Biochemist: The target is a bacterial ABM domain-containing protein: MYKQLFLLHKSEDDKALSHFKENIIAHLSELSEKKINLAKVESNLLLDQKYSYFCEIVFDSKDKMNELMNSKTGKQLTKDLMDFHKLITVISINYDIEE

The starting design is an 81-residue minibinder: SSEVDELSQELSEKLHARLSKYGVKKKDFERMVRAGRGDGEPKDMYGSVMMEVFQSLQQFDGPDKDELIDDALDLLFEVFN

Predicted structure:
């Protein structure tokens, strides 16, 4: 199992959340053929952190993730990231560590 | 050598040539391109290579991170489009 986390940064851009939902989440949903849930990142009392919202997508493997990123929808997602990358962090997680 | 190996090497060299001013080494670009390419066919690796480069450069800890990422993504767009 291979997972990607997409984290939206806090910003003063009042269109950031709608862009995240309409471009990133919508293309991830199309890519996976599943509903992608938006989640709110809660505050930490002791640590300042830069994230406001997040979503996640799951793939069977890294090779499957690579394949899907090269699809028509995957290329649309990467174009969205070109224009929006300052407000997005992507983290990849591989669950296949010792099984 | 195969056509995929030549494209991967050329891409890694272009990334390094454009972005070495930020201190990222050629071997790191080679790893990014290889990770994004995988074992797939040579025709189209833009989306997966772009995602790998983006994720990897987001870990850059310098003040020029946003410029580095802009330049990298622009180069990848130029090469594949």
């Amino acid at each position: 199992m291979y997972k990607q986390l997409f984290l939206l940064h806090k910003s003063e851009d009042d269109k950031a959340l709608s862009h995240f939902k309409e471009n990133i989440i919508a293309h991830l949903s199309e890519l996976s053929e599943k509903k992608i849930n938006l989640a709110k990142v809660e505050s930490n009392l002791l640590l300042d952190q830069k994230y406001s919202y997040f979503c996640e997508i799951v793939f069977d493997s890294k090779d499957k993730m690579n394949e899907l990123m090269n699809s028509k929808t995957g290329k649309q997602l990467t174009k969205d990231l070109m224009d929006f990358h300052k407000l997005i962090t992507v983290i990849s997680i591989n669950y296949d560590i010792e099984e | 050598s195969s056509e995929v190996d030549e494209l991967s090497q050329e891409l890694s060299e272009k990334l390094h040539a454009r972005l070495s001013k930020y201190g990222v080494k050629k071997k790191d670009f080679e790893r990014m391109v290889r990770a994004g390419r995988g074992d797939g066919e040579p025709k189209d690796m833009y989306g997966s290579v772009m995602m790998e480069v983006f994720q990897s450069l987001q870990q850059f800890d310098g003040p020029d991170k946003d410029e580095l990422i802009d330049d990298a993504l622009d180069l990848l767009f130029e090469v594949f489009n």

Where do they meet?

Structural biologist: All structures and binding effects here are computed, not measured. On binder helix 3, M50, M51 and F54 cover a patch formed by target M69, T78, L81, M82, H85 and V90, while binder Q55 and Q58 hydrogen-bond to a target strand. Helix 4 lies against target M82, H85 and K86. This design is our first baseline.

Biochemist: Suppose E52->Y, F54->I and I69->L were introduced into the binder. What would happen to binding?

Structural biologist: It would probably weaken greatly. In the baseline, E52 forms a salt bridge with target K62, F54 rests against target L81, H85 and V90, and I69 also meets that histidine. The variant cannot be placed reliably, but losing both a charge pair and a central ring may explain the decline.

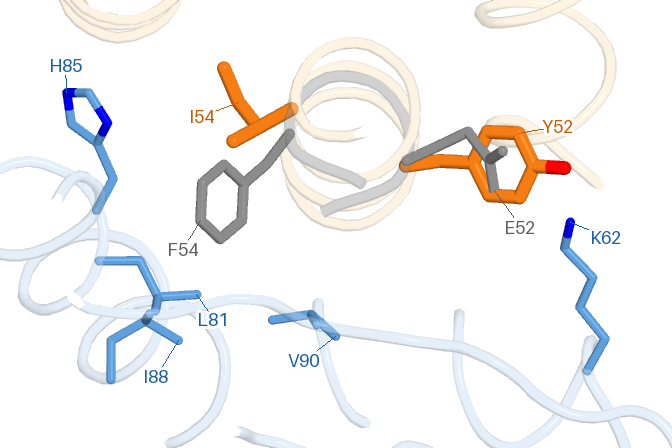
F54->I and E52->Y are overlaid on the baseline pose, with old side chains gray, new ones orange, and target residues including K62, L81 and H85 blue. Throughout, dashed lines are the polar contacts of just the one model drawn; a bond that most other predictions lack is treated as absent in the text.

Biochemist: How would M45->G and L73->V change engagement with the target?

Structural biologist: They weaken predicted engagement, leaving the pose uncertain. Binder M45 only grazes target N70, whereas L73 sits against target M82 and H85. Valine may be too short to reach them, and glycine may loosen helix 3.

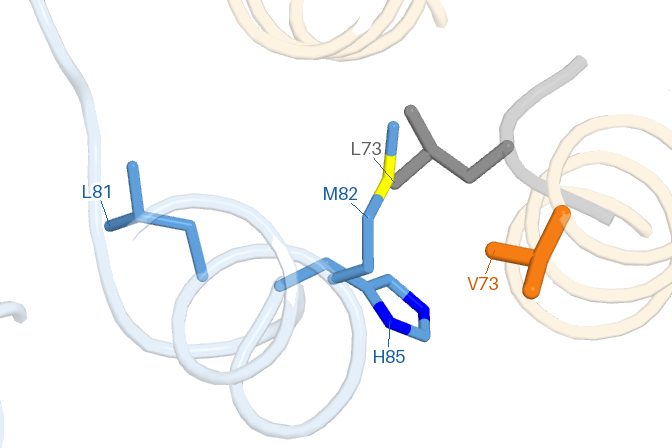
L73->V is shown beside target L81, M82 and H85.

Biochemist: Any binding benefit from Q55->E and Q58->E?

Structural biologist: None. They are a major predicted liability. Binder Q55 touches target V90 and hydrogen-bonds to S92; binder Q58 bonds to the backbone of target I88 and V90. No dependable pose emerges. Glutamate lacks glutamine's hydrogen-bond donor and is costly to bury, so it may suit this strand poorly.

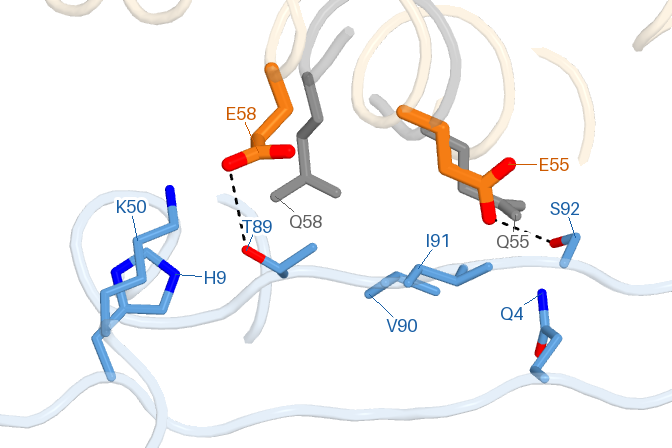
Q58->E and Q55->E appear along target T89, V90, I91 and S92.

Biochemist: If we introduced D44->E and Q58->E, should we expect improvement?

Structural biologist: No, expect a steep decline, with no clear binding arrangement. Binder D44 pairs with target K75 at baseline. Glutamate keeps that charge, so I suspect the lost Q58 amide more, though neither substitution is isolated.

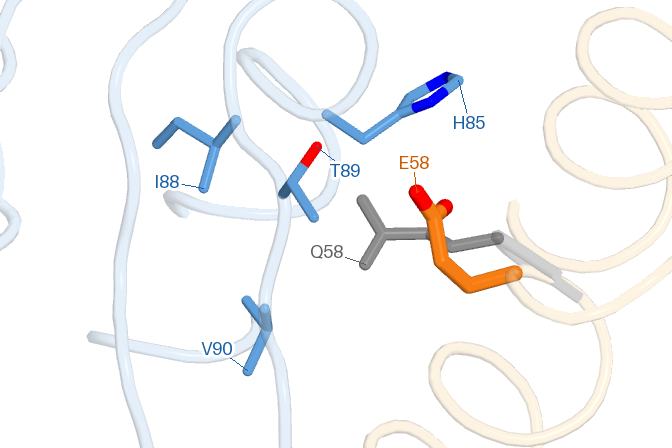
Q58->E is drawn with target I88, T89 and V90.

Biochemist: Suppose the binder carried D44->H, G47->N and K65->Y. What then?

Structural biologist: Binding would likely fall sharply. Tyrosine removes a positive charge near target K50, but histidine gives up the acid facing target K75. Asparagine might also crowd the spot where binder G47's backbone bonds to target N70. The new contacts are unresolved.

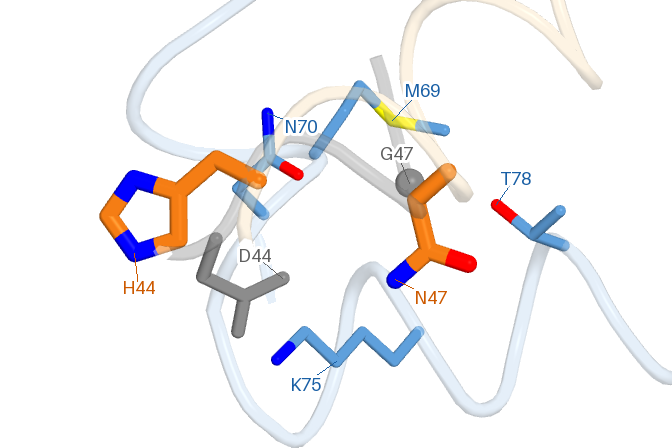
G47->N and D44->H are shown near target M69, N70, K75 and T78.

Biochemist: How would Y46->L and M50->H affect engagement?

Structural biologist: They weaken it in the model. Binder Y46 brushes target N70, K75, T78 and M82, while leucine brushes only N70. Histidine at binder position 50 keeps methionine's contact with target M82 but loses T78. Thinner coverage of that target helix may be the cost.

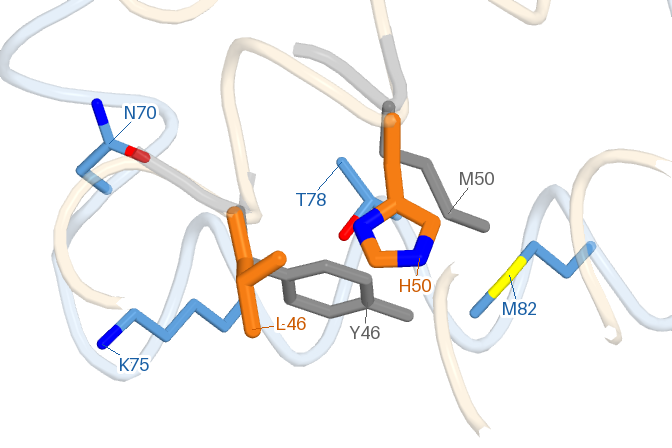
M50->H and Y46->L appear with target N70, K75, T78 and M82.

Biochemist: Any benefit from G36->A, Y46->L and Q58->P?

Structural biologist: None; predicted binding is far worse, without a convincing pose. Binder G36, in helix 2, and Y46 make only glancing contacts at baseline. Proline cannot reproduce Q58's bonds to the target strand and may distort helix 3, making it the leading suspect.

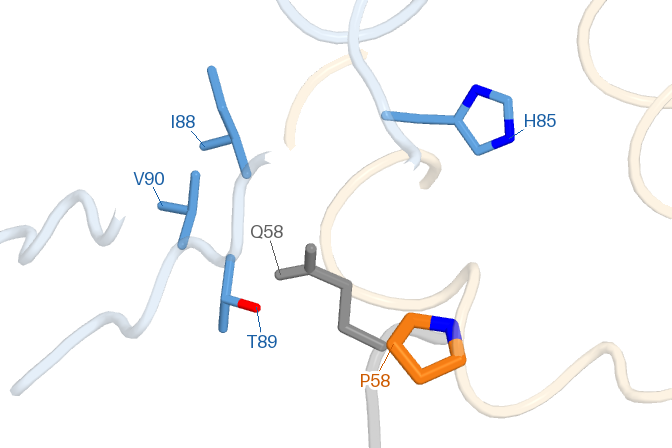
Q58->P is shown beside target H85, I88, T89 and V90.

Biochemist: With S48->A, F54->R and D74->E, should we expect a better binder?

Structural biologist: No, expect a large decline. Alanine removes the hydroxyl that bonds to target N70, and arginine brings charge to the greasy patch around target L81 and V90. Binder D74 scarcely reaches target M82. With the variant's placement uncertain, these are only clues.

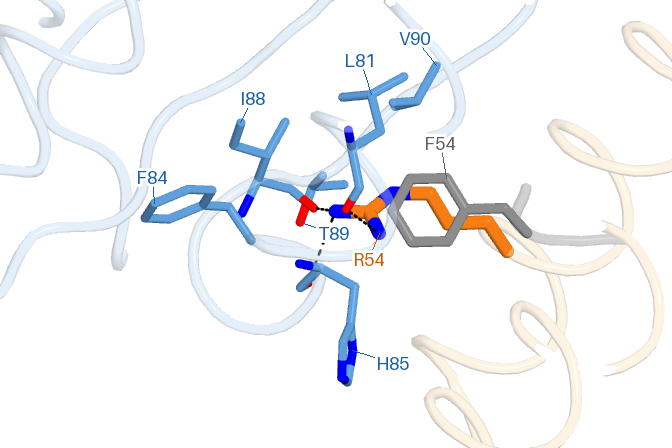
F54->R is drawn among target L81, F84, H85 and V90.

Biochemist: Suppose we made E52->D, Q55->N and D74->Y. What would binding do?

Structural biologist: It would probably drop a long way. The shorter side chains at binder positions 52 and 55 may fail to reach target K62 and S92, although there is no trustworthy pose to confirm this or locate the tyrosine.

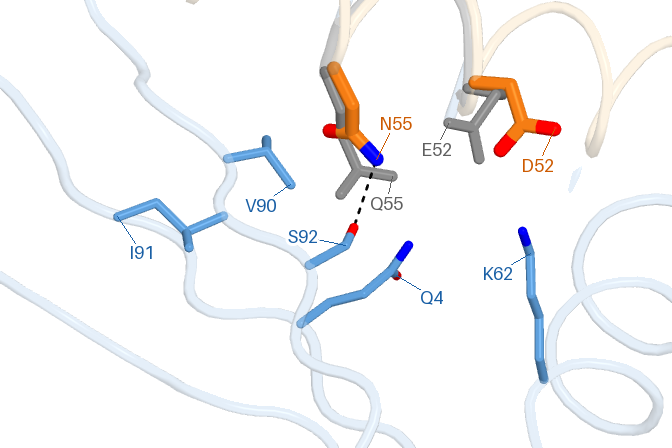
Q55->N and E52->D appear with target K62, V90 and S92.

Biochemist: How would M50->N and Q58->K change engagement?

Structural biologist: They greatly weaken modelled engagement, and the docking becomes unclear. Polar asparagine replaces the methionine lying against target T78 and M82. Lysine can donate hydrogen bonds but cannot accept them, so it probably matches the target backbone less well than glutamine.

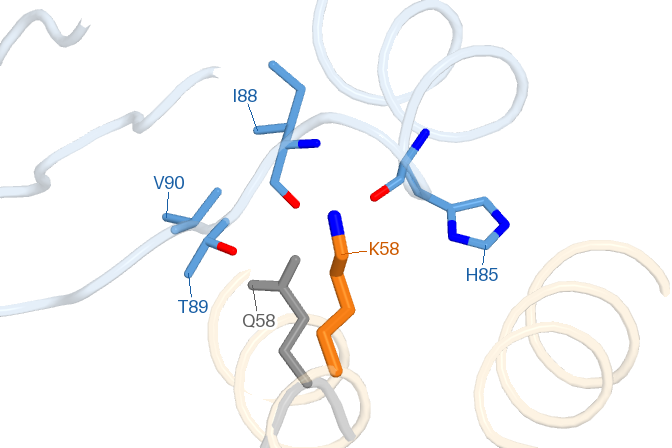
Q58->K is overlaid on the baseline pose near target I88, T89 and V90.

Biochemist: Any gain from Q55->R and D66->E?

Structural biologist: None. Expect a severe liability. Arginine may be too bulky where glutamine meets target V90 and S92, and glutamate lengthens the side chain touching target K86. Neither can be positioned with confidence. The starting design remains the baseline.

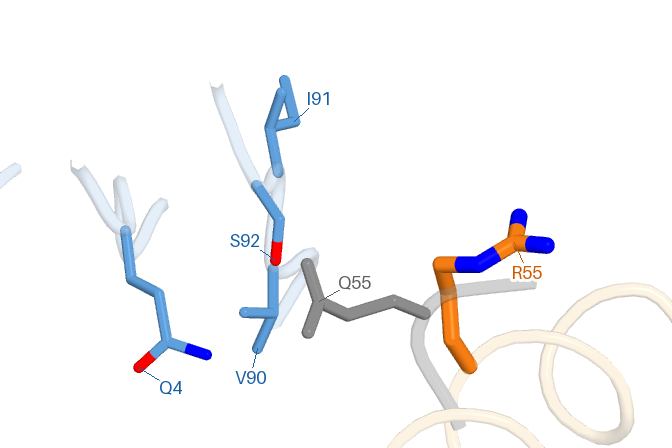
Q55->R is shown with target Q4, V90, I91 and S92.

Biochemist: If we introduced L73->F, should we expect improvement?

Structural biologist: Yes, improvement is expected. Phenylalanine keeps leucine's partners, target M82 and H85, and its broader ring plausibly fits them better. Elsewhere, binder Y46 gains a backbone hydrogen bond to target N70, and binder Q55 gains one to the backbone of target S92. This variant becomes the baseline.

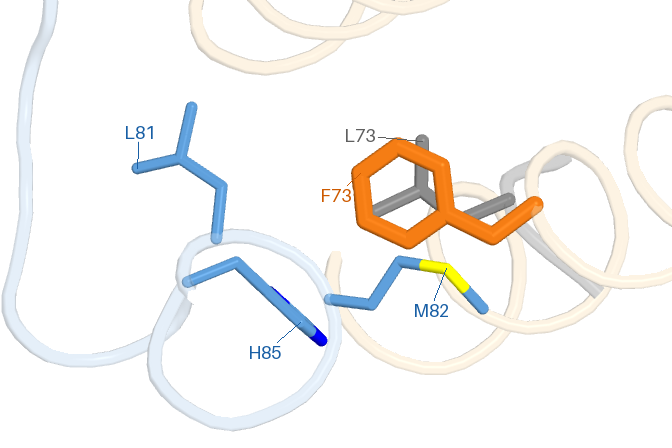
L73->F is drawn beside target L81, M82 and H85.

Biochemist: Suppose G36->A, M51->R and F54->I were added. What would happen?

Structural biologist: Binding would likely weaken drastically, with no settled pose. Binder M51 nestles against target M69, L81 and V90, alongside binder F54. Burying a charge there while shrinking its neighbour probably disrupts the hydrophobic centre. Binder G36 only skims target N66.

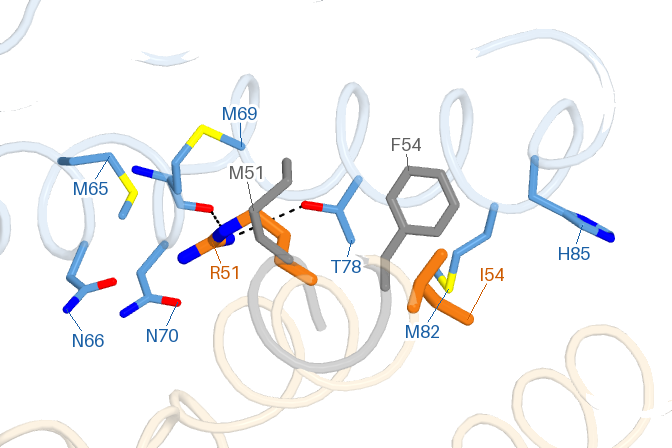
M51->R and F54->I appear near target M65, M69, M82 and H85.

Biochemist: How would G38->V and Q55->V alter engagement?

Structural biologist: They strengthen predicted engagement. In a binder loop, V38 settles against target N66, which glycine hardly reaches. Binder V55 gives up the hydrogen bonds to target S92 but keeps contact with V90. Binder A35 gains a backbone bond to target K62, binder M51 reaches target Q4, and binder D39 no longer sits close to the like-charged target D63. Either valine could be responsible, and both join the baseline.

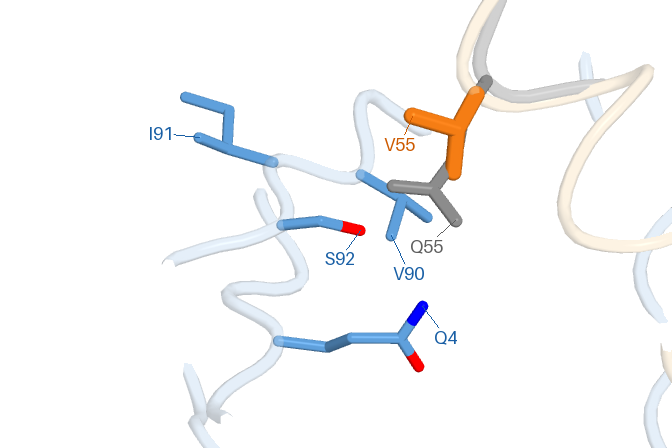
Q55->V is shown beside target Q4, V90, I91 and S92.

Biochemist: Any binding benefit from S8->A, M50->A and L75->A?

Structural biologist: Yes, a predicted benefit, and all three are kept. Binder A50 loses target M82 and only grazes T78, but binder Y46 now leans on target T78, and F73 on target L81. The smaller residue may let those rings settle closer. Binder positions 8 and 75 make no lasting target contact, so contacts cannot explain any contribution from them.

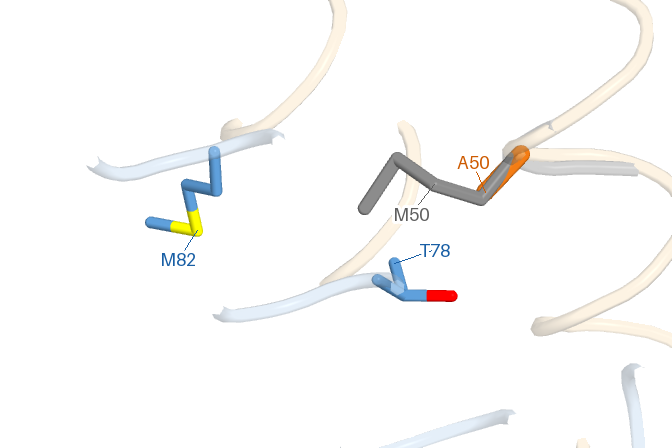
M50->A is drawn with target T78 and M82.

Biochemist: If we introduced F54->I and P63->V, should the binder improve?

Structural biologist: No, expect a decline. Isoleucine retains target L81 but loses H85 and V90, suggesting that the ring's reach matters. Binder loop position 63 has no steady target contact either way, though replacing proline could act indirectly.

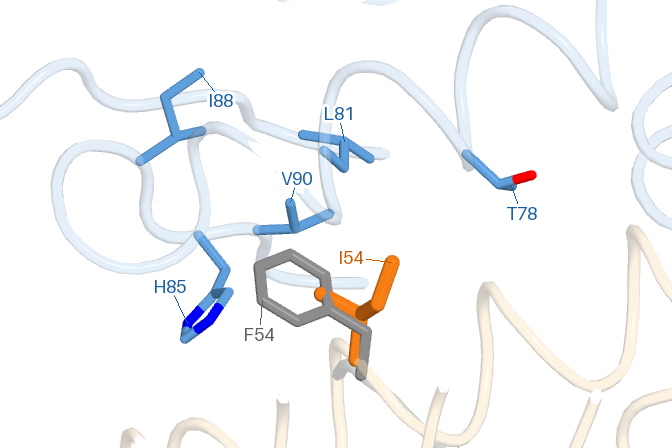
F54->I appears among target L81, H85, I88 and V90.

Biochemist: Which design comes out best overall?

Structural biologist: The one carrying S8->A, G38->V, M50->A, Q55->V, L73->F and L75->A. It is predicted to bind far better than the start, with a confidently modelled interface: SSEVDELAQELSEKLHARLSKYGVKKKDFERMVRAGRVDGEPKDMYGSVAMEVFVSLQQFDGPDKDELIDDAFDALFEVFN

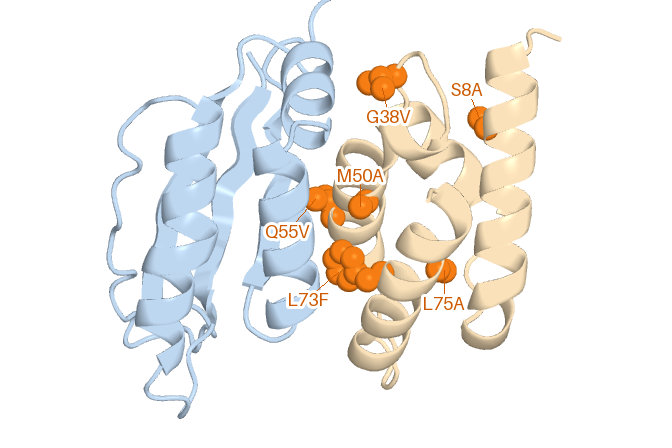
The final complex shows the target in pale blue, the binder in pale orange, and side chains that differ from the start as orange spheres.

Biochemist: What does this target want from a binder?

Structural biologist: The predictions favor a hydrophobic centre, with binder M51 and aromatic rings at 54 and 73 covering target M69, L81, M82, H85 and V90. Around it, they favor glutamine at binder position 58 for the strand's backbone, small G47 and S48 beside target N70, and E52 opposite target K62. Valines suit binder positions 38 and 55, and alanine at 50 works alongside Y46.

They argue against charge at binder positions 51, 54, 55 and 58, proline at 58, and smaller branched residues at 54 or 73. Only L73->F is assessed alone, so the other preferences are inferences from contacts and combined substitutions.